User: The target is a winged helix-turn-helix domain-containing protein from an unclassified Sulfuricurvum.

Target sequence: MTPTTKRTGMVQTVLEWLKSGREITALEAARMWDELNLRNKISILRADGWPIHSREEKHNGKVFKVYFLDGCKNA

Starting nanobody, numbered sequentially along the chain: QVQLVESGGGLAQAGGSLRLSCAASGRTSSITSYAWFRQPPGKEREFVAAGIIKYGITYYADSVKGRFTISRDNAKNTVYLQMNSLKPEDTAVYYCAALSRSTYSGNNYWNYWGQGTQVTVSS

The two are predicted to dock like this:
């Protein structure tokens, strides 16, 4: 039996969140995980080939990016 | 500079099978993942399946899981979509897409698209 390799870092946390069909913003990452550099984690995942897209949303005159993994949206 | 060309579309009966091919040419060494999308009549383009080259990981839209399989022949730079247990709802133009690390723009959208191939499934 091969030991299960667990990825306990923030990169894996972000990946599992996105694989579940959820979206993520910098504000949410800060609130949920104290992650202040979400863009770095997204960049690592993109370099590995994960098709993480982003869109801009405007709310109350402020623009922020929303990241998501294509094909994993909740039904 | 990557070109994608789909083939293998056509007419199928419900319950039948088709295999789509997507031949990639040009500067393909920077491609990190492939996907299939489809656009049903009168609807927006939707995701079907993707494969991530580095890890050999595949994932699928819920509507096609267990029926469709994405695969890749690295030696031929060709991606396939095996479509089994076809339903009339699978009728669409199917597009191959590729993502290249060398063209990241911060939005990381699929960089290259094929022209599409029509799949029609009759009841």
């Amino acid at each position: 039996m091969t030991p299960t390799t667990k990825r306990t870092g923030m990169v894996q946390t972000v990946l599992e969140w996105l694989k579940s069909g959820r979206e993520i913003t910098a504000l949410e990452a800060a609130r949920m995980w104290d992650e202040l550099n979400l863009r770095n984690k997204i960049s690592i995942l993109r370099a590995d080939g994960w098709p993480i897209h982003s869109r801009e949303e405007k709310h109350n005159g402020k623009v922020f990016k929303v990241y998501f993994l294509d094909g994993c949206k909740n039904a | 500079q990557v070109q994608l060309v789909e083939s293998g579309g056509g007419l199928a009966q419900a319950g039948g099978s088709l295999r789509l091919s997507c031949a990639a040419s040009g500067r393909t060494s920077s491609i990190t993942s492939y996907a299939w999308f489809r656009q049903p009549p009168g609807k927006e383009r939707e995701f079907v399946a993707a494969g991530i080259i580095k890890y050999g990981i595949t994932y699928y839209a819920d509507s096609v899981k267990g029926r469709f399989t994405i695969s890749r022949d690295n030696a031929k730079n060709t991606v396939y979509l095996q479509m089994n247990s076809l339903k009339p709802e699978d009728t669409a133009v199917y597009y191959c897409a590729a993502l290249s690390r060398s063209t990241y723009s911060g939005n990381n959208y699929w960089n290259y698209w094929g022209q599409g191939t029509q799949v029609t499934v009759s009841s």

Advisor: All structures here are modeled, so every effect on binding is a prediction rather than a measurement.

User: The first mutant has T32L in CDR1 and L99V in CDR3. T32 grazes target G49, and L99 packs against target P51. Is it predicted to improve on the starting sequence?

Advisor: No, it is roughly equal, so neither swap is kept. L32 rests against target A47 and binder Y109 gains packing, but the shorter V99 loses P51. Gains and losses may cancel.

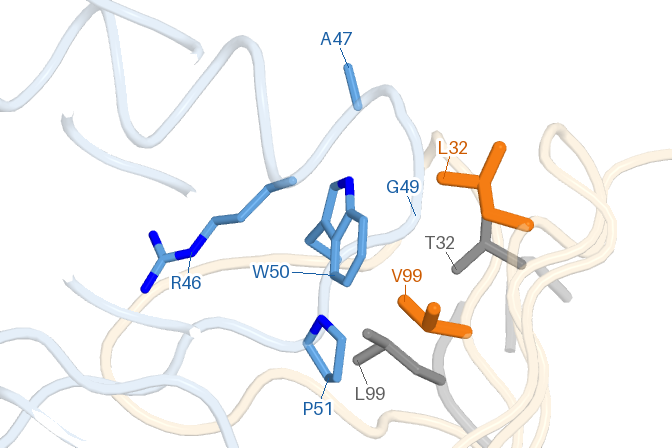
T32L and L99V near target A47, G49 and P51, with old side chains gray, new ones orange and target residues blue. The close-ups each come from a single predicted structure, whose polar contacts are dashed; some don't hold up in repeat predictions, and the text doesn't count them.

User: Y59 in CDR2 hydrogen-bonds to the backbone of target D70 and touches C72, while G106's backbone in CDR3 bonds to target R46. Does Y59F with G106S improve predicted binding?

Advisor: No, it makes binding worse, and the model cannot place the binder reliably. Phenylalanine lacks tyrosine's hydrogen-bonding hydroxyl, a plausible cost, though serine may also disturb the loop.

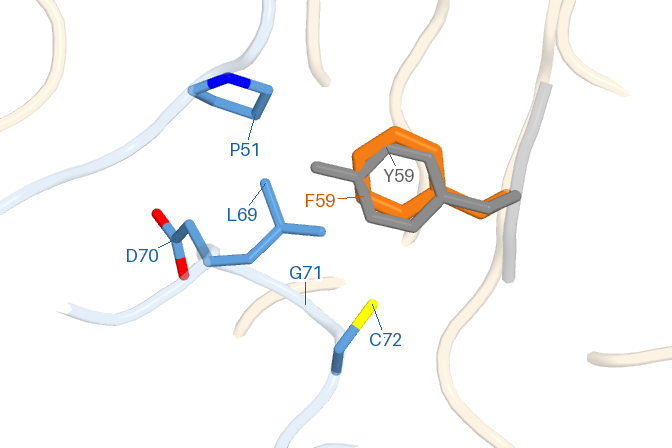
Y59F beside target D70, G71 and C72.

User: Next are T32Y, N107Q and N108Y. T32 skims target G49, N107 hydrogen-bonds to target S54, and N108 lies against target R46 and bonds to W50's backbone. Does this mutant hold on more tightly in the model?

Advisor: Seemingly not; its grip loosens, and its position is uncertain. All three side chains grow, so crowding is possible, but no single swap can be blamed.

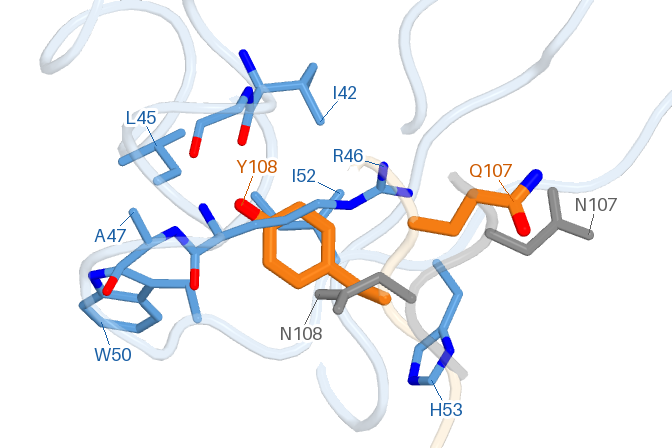
N108Y and N107Q near target R46, W50 and H53, overlaid on the parent's pose.

User: Suppose the parent sequence acquires Y59E and N107R, replacing the side chains that bond to target D70 and S54. Which way would predicted binding move?

Advisor: Downward, most likely, with no dependable pose. Glutamate would bring a negative charge toward target D70, and arginine may be too long to reproduce asparagine's bond.

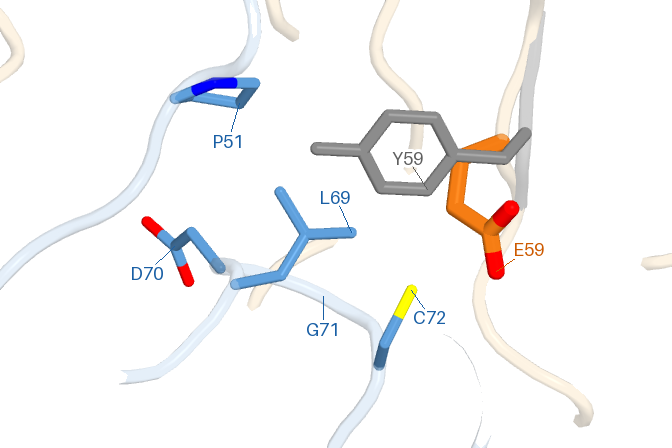
Y59E near target D70 and C72, overlaid on the parent's pose.

User: T32 only brushes target G49, and Y109 in CDR3 packs against target H53. What is the impact of T32L with Y109R?

Advisor: Predicted binding strength increases, and this becomes the parent sequence. L32 settles against target G49, R109 only grazes H53, and binder N107 gains a bond to the backbone of target S54. Leucine's nonpolar bulk may suit the exposed surface at a glycine, but T32L also appears in the neutral mutant, so the credit is unclear.

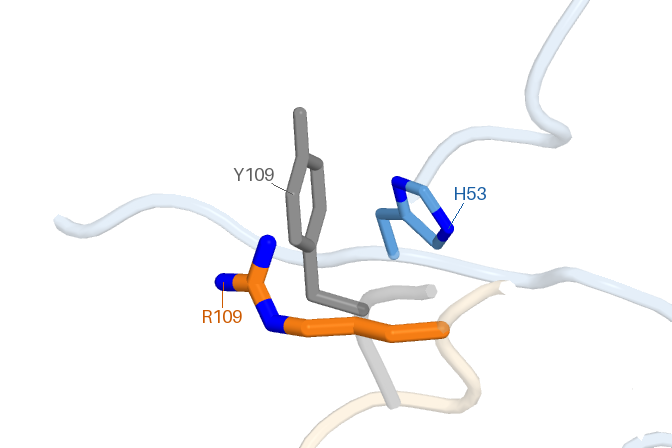
Y109R beside target H53.

User: Now R101L, G106T and N108G, all in CDR3. R101 has no steady contact, and G106 now just brushes target R46. N108 touches R46 and bonds to target W50 and H53. Is this a predicted improvement on the parent sequence?

Advisor: Yes, an improvement, and all three carry forward. Neither L101 nor T106 makes steady contact, and G108 keeps only its backbone bond to H53. However, binder N107's backbone now bonds to R46, and R109 takes over from N107 in bonding to the backbone of target S54. Glycine may let the loop settle differently against this strand, though its effect is not isolated.

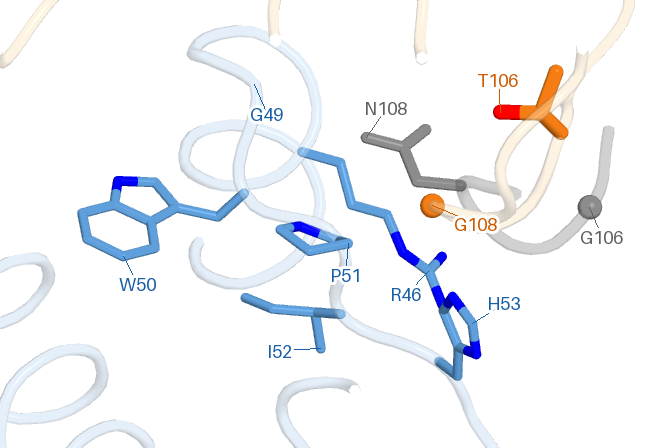
N108G and G106T near target R46, W50 and H53.

User: In CDR2, I57 packs against target W50. Y59 now lies along target L69, G71 and C72, still bonding to D70. Does I57V with Y59S improve predicted binding?

Advisor: No, it makes binding much worse, leaving no trustworthy pose. Serine has a hydroxyl but lacks tyrosine's reach and broad ring, so it is the likelier cause.

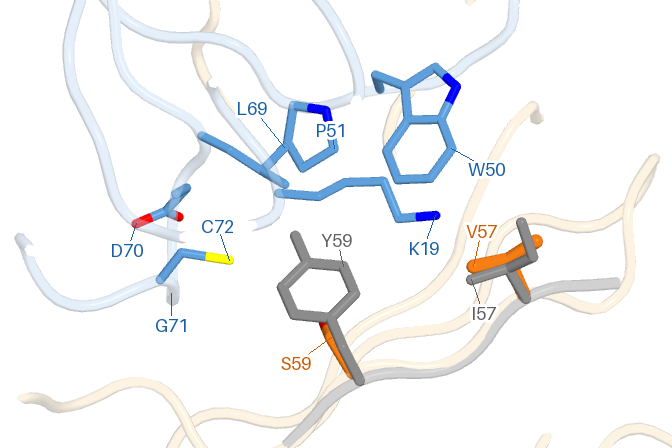
Y59S and I57V near target W50, L69 and D70, overlaid on the parent's pose.

User: L32 sits against target G49, and Y55 in CDR2 both packs against and hydrogen-bonds to target D48. Does the L32F, Y55W mutant hold on more tightly in the model?

Advisor: Seemingly not; its grip loosens sharply, and the pose is unresolved. Tryptophan removes a hydroxyl well suited to aspartate, and either larger side chain might fit poorly.

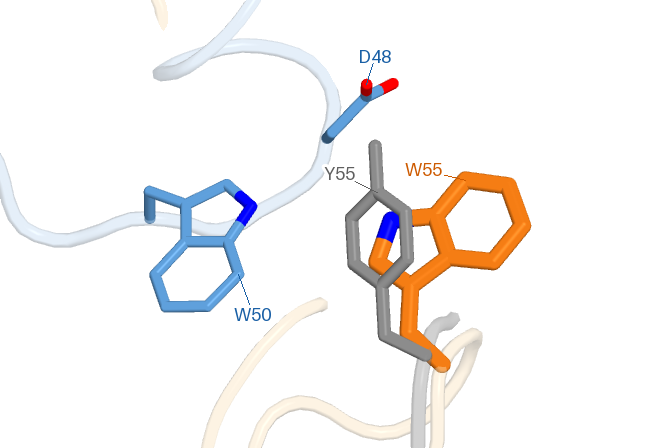
Y55W near target D48 and W50, overlaid on the parent's pose.

User: S33 in CDR1 hydrogen-bonds to the backbone of target G49, I57 touches target W50, and L99 covers target G49 and P51. Where would S33P, I57L and L99I move predicted binding?

Advisor: Far downward, most likely, with no reliable placement. Proline cannot donate serine's hydrogen bond, and the other swaps shift the branching of packed side chains. Any of these could matter.

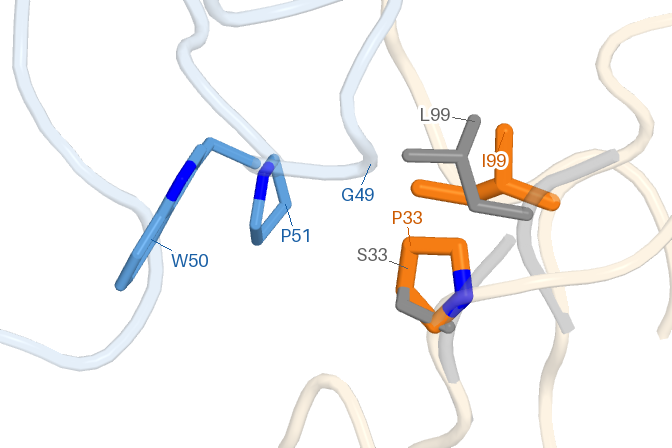
L99I and S33P near target G49, W50 and P51, overlaid on the parent's pose.

User: L32 and L99 both meet target G49, and L99 also meets P51. What is the impact of L32I with L99Y?

Advisor: Predicted binding strength decreases greatly. The pose is too uncertain to read contacts from, though tyrosine may be too bulky for leucine's place.

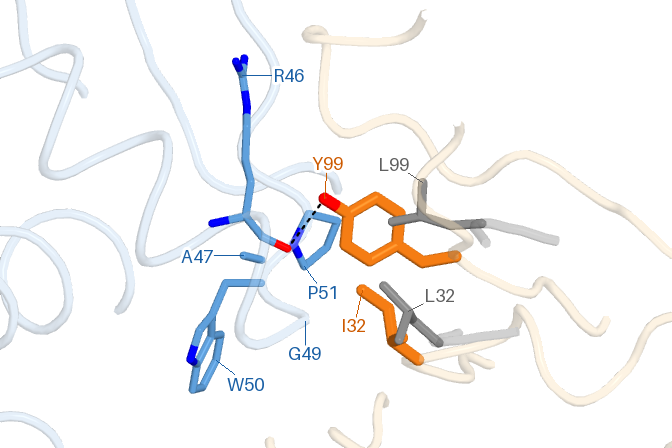
L99Y and L32I near target A47, G49 and P51.

User: Y55 bonds to and packs against target D48, and G108's backbone bonds to target H53. Is Y55V with G108M a predicted improvement?

Advisor: No, a large step backward. V55 loses D48 and only grazes target T5 and W50. M108 packs against target R46 and P51, but the bonds from binder 107, 108 and 109 all disappear. A side chain at 108 may displace the loop.

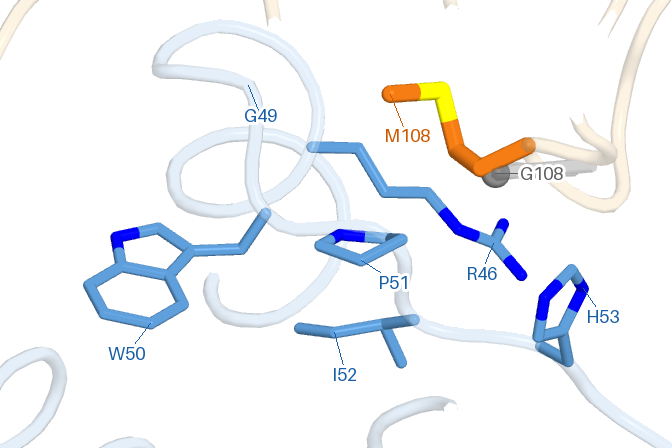
G108M near target R46, P51 and H53.

User: Take S33N, G108M and R109T. S33 bonds to target G49 and G108 to target H53, while R109 lies against H53 and bonds to the backbone of target S54. Does this improve predicted binding?

Advisor: No, it makes binding far worse, and no clear pose emerges. Methionine may again disturb the loop, but all three swaps alter hydrogen-bonding positions.

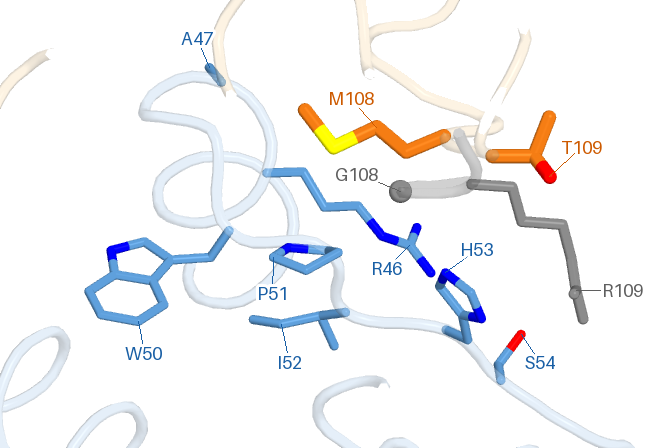
G108M and R109T near target R46, H53 and S54, overlaid on the parent's pose.

User: G108N restores the original asparagine where glycine bonds to target H53. W110F replaces a CDR3 tryptophan that packs against target P51 and hydrogen-bonds to D70. Does this mutant hold on more tightly in the model?

Advisor: Seemingly not; its grip loosens greatly. F110 touches P51 and D70 but has no ring NH to donate a bond. N108 leans on target R46, and the bonds from binder 107 through 109 vanish again. Asparagine is tolerated in the earlier parents, so its cost may depend on its neighbors, or W110F may dominate.

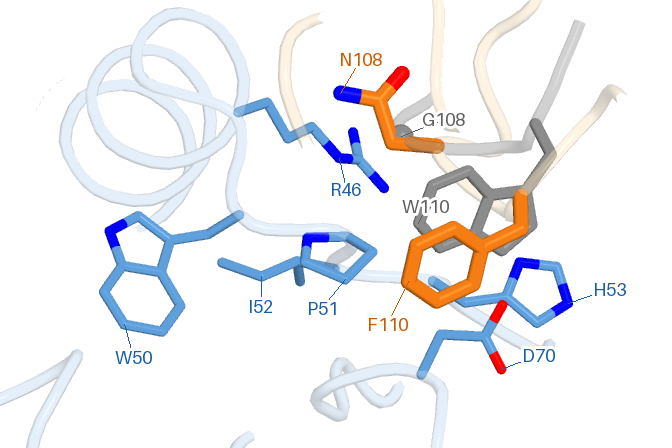
G108N and W110F near target R46, P51, H53 and D70.

User: Suppose the parent sequence acquires Y55G, Y59L and G108R, at positions that bond to target D48, D70 and H53, respectively. Which way would predicted binding move?

Advisor: Steeply downward, most likely. G55 and R108 make no lasting contact, and L59 trades the target's L69 to C72 stretch for P51. Binder N107 also loses its bond to target R46. Giving up several anchors at once probably explains the drop.

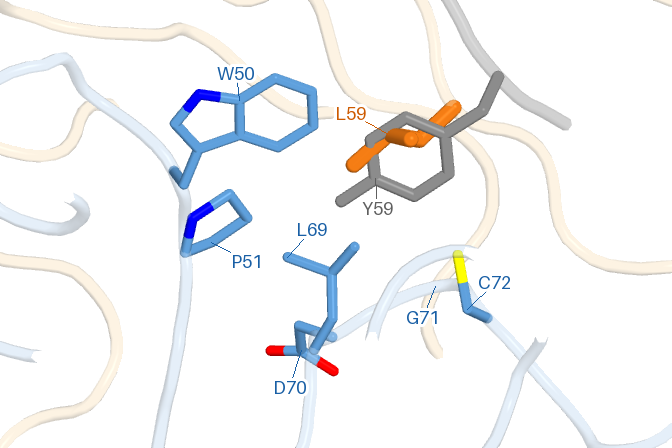
Y59L near target P51, L69 and D70.

User: I57 packs against target W50, and T103 in CDR3 has no steady contact. What is the impact of I57V with T103K?

Advisor: Predicted binding strength increases, making this the parent sequence. V57 still rests on W50, and K103 stays clear of the target, so the contacts do not explain the gain. Valine is evidently tolerated, which points to Y59S in the earlier pairing.

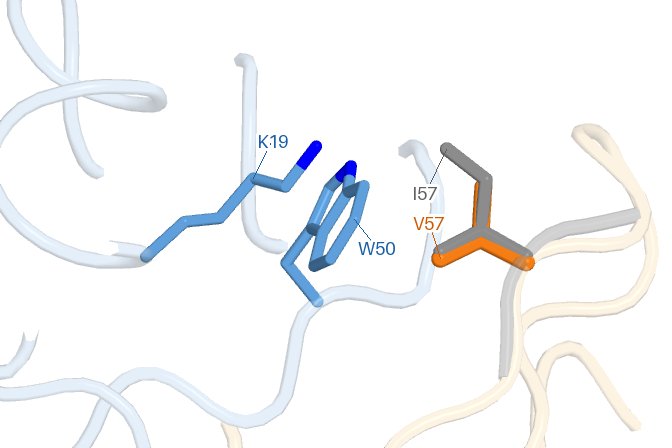
I57V near target K19 and W50.

User: K54 in CDR2 forms a salt bridge with target D48, and W110 engages target P51 and D70. Is K54R with W110H a predicted improvement?

Advisor: No, a major step backward, without a credible pose. Arginine keeps the charge and histidine can still donate a bond, so shape may matter, including histidine's smaller surface for covering proline.

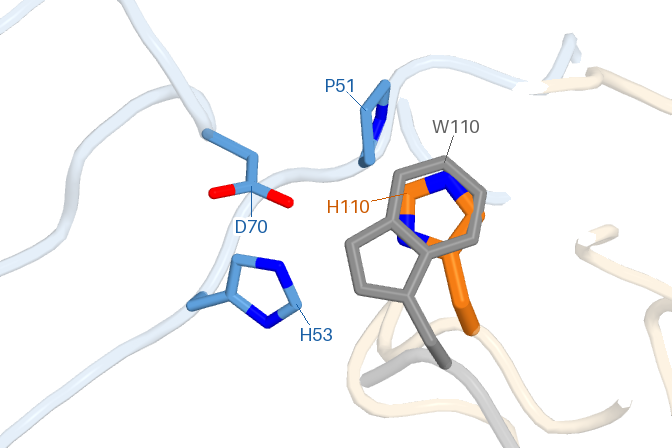
W110H near target P51, H53 and D70.

User: S33 bonds to the backbone of target G49, and R109 touches target H53 and bonds to the backbone of target S54. Does S33I with R109V improve predicted binding?

Advisor: No, it makes binding much worse, and the binder's placement is uncertain. Neither new side chain can hydrogen-bond, which may leave those target backbone groups without partners.

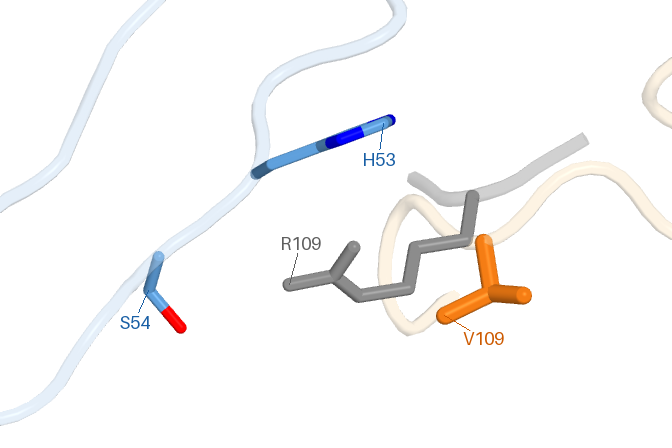
R109V near target H53 and S54, overlaid on the parent's pose.

User: L99 covers target G49 and P51, and T106 now brushes target R46. Does the L99F, T106S mutant hold on more tightly in the model?

Advisor: Seemingly not; its grip loosens markedly. Yet F99 keeps both contacts and adds R46, and S106's backbone bonds to R46. These contacts do not explain the loss, although the larger ring could strain the fit.

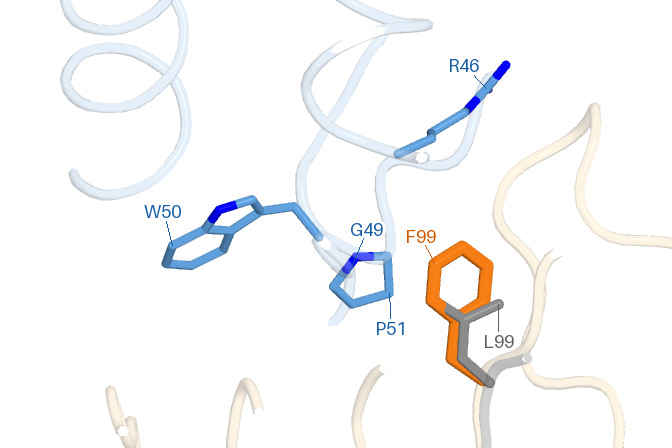
L99F near target R46, G49 and P51.

User: Which design comes out best, and what does this target want?

Advisor: The best carries T32L, I57V, R101L, T103K, G106T, N108G and Y109R. It is predicted to bind far better than the start, with a confidently modeled interface in which L101 also touches target A47.

Final sequence: QVQLVESGGGLAQAGGSLRLSCAASGRTSSILSYAWFRQPPGKEREFVAAGIIKYGVTYYADSVKGRFTISRDNAKNTVYLQMNSLKPEDTAVYYCAALSLSKYSTNGRWNYWGQGTQVTVSS

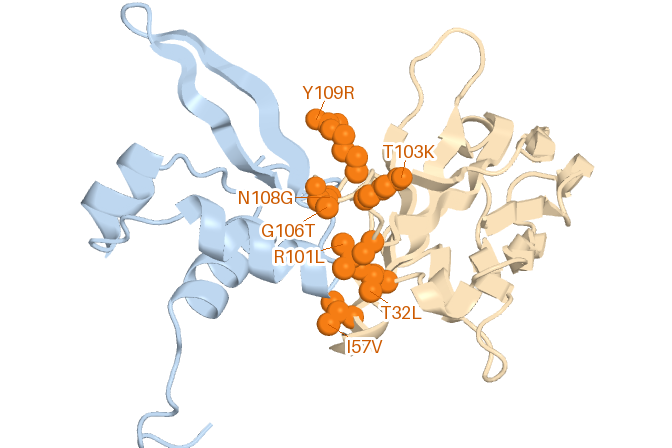
The final complex, with the target pale blue, the binder pale orange and changed side chains as orange spheres.

The predictions favor nonpolar cover over the target's G49, W50 and P51, supplied by binder L32, I52, V57, L99 and W110, with framework F47 against target G71. Around that patch they favor well-placed polar partners: lysine at binder 54 and tyrosine at 55 for target D48, a small serine at 33 for the G49 backbone, and tyrosine at 59 and tryptophan at 110 for D70. In CDR3, they favor asparagine, glycine and arginine at 107 through 109, bonding to target R46, H53 and S54.

The predictions argue against aromatic rings at binder 32 or 99, bulky side chains at 108, and replacing S33, Y55, Y59 or W110, even with similar residues. Because every mutant combines swaps, these preferences remain inferences, best supported where they recur, as at Y59.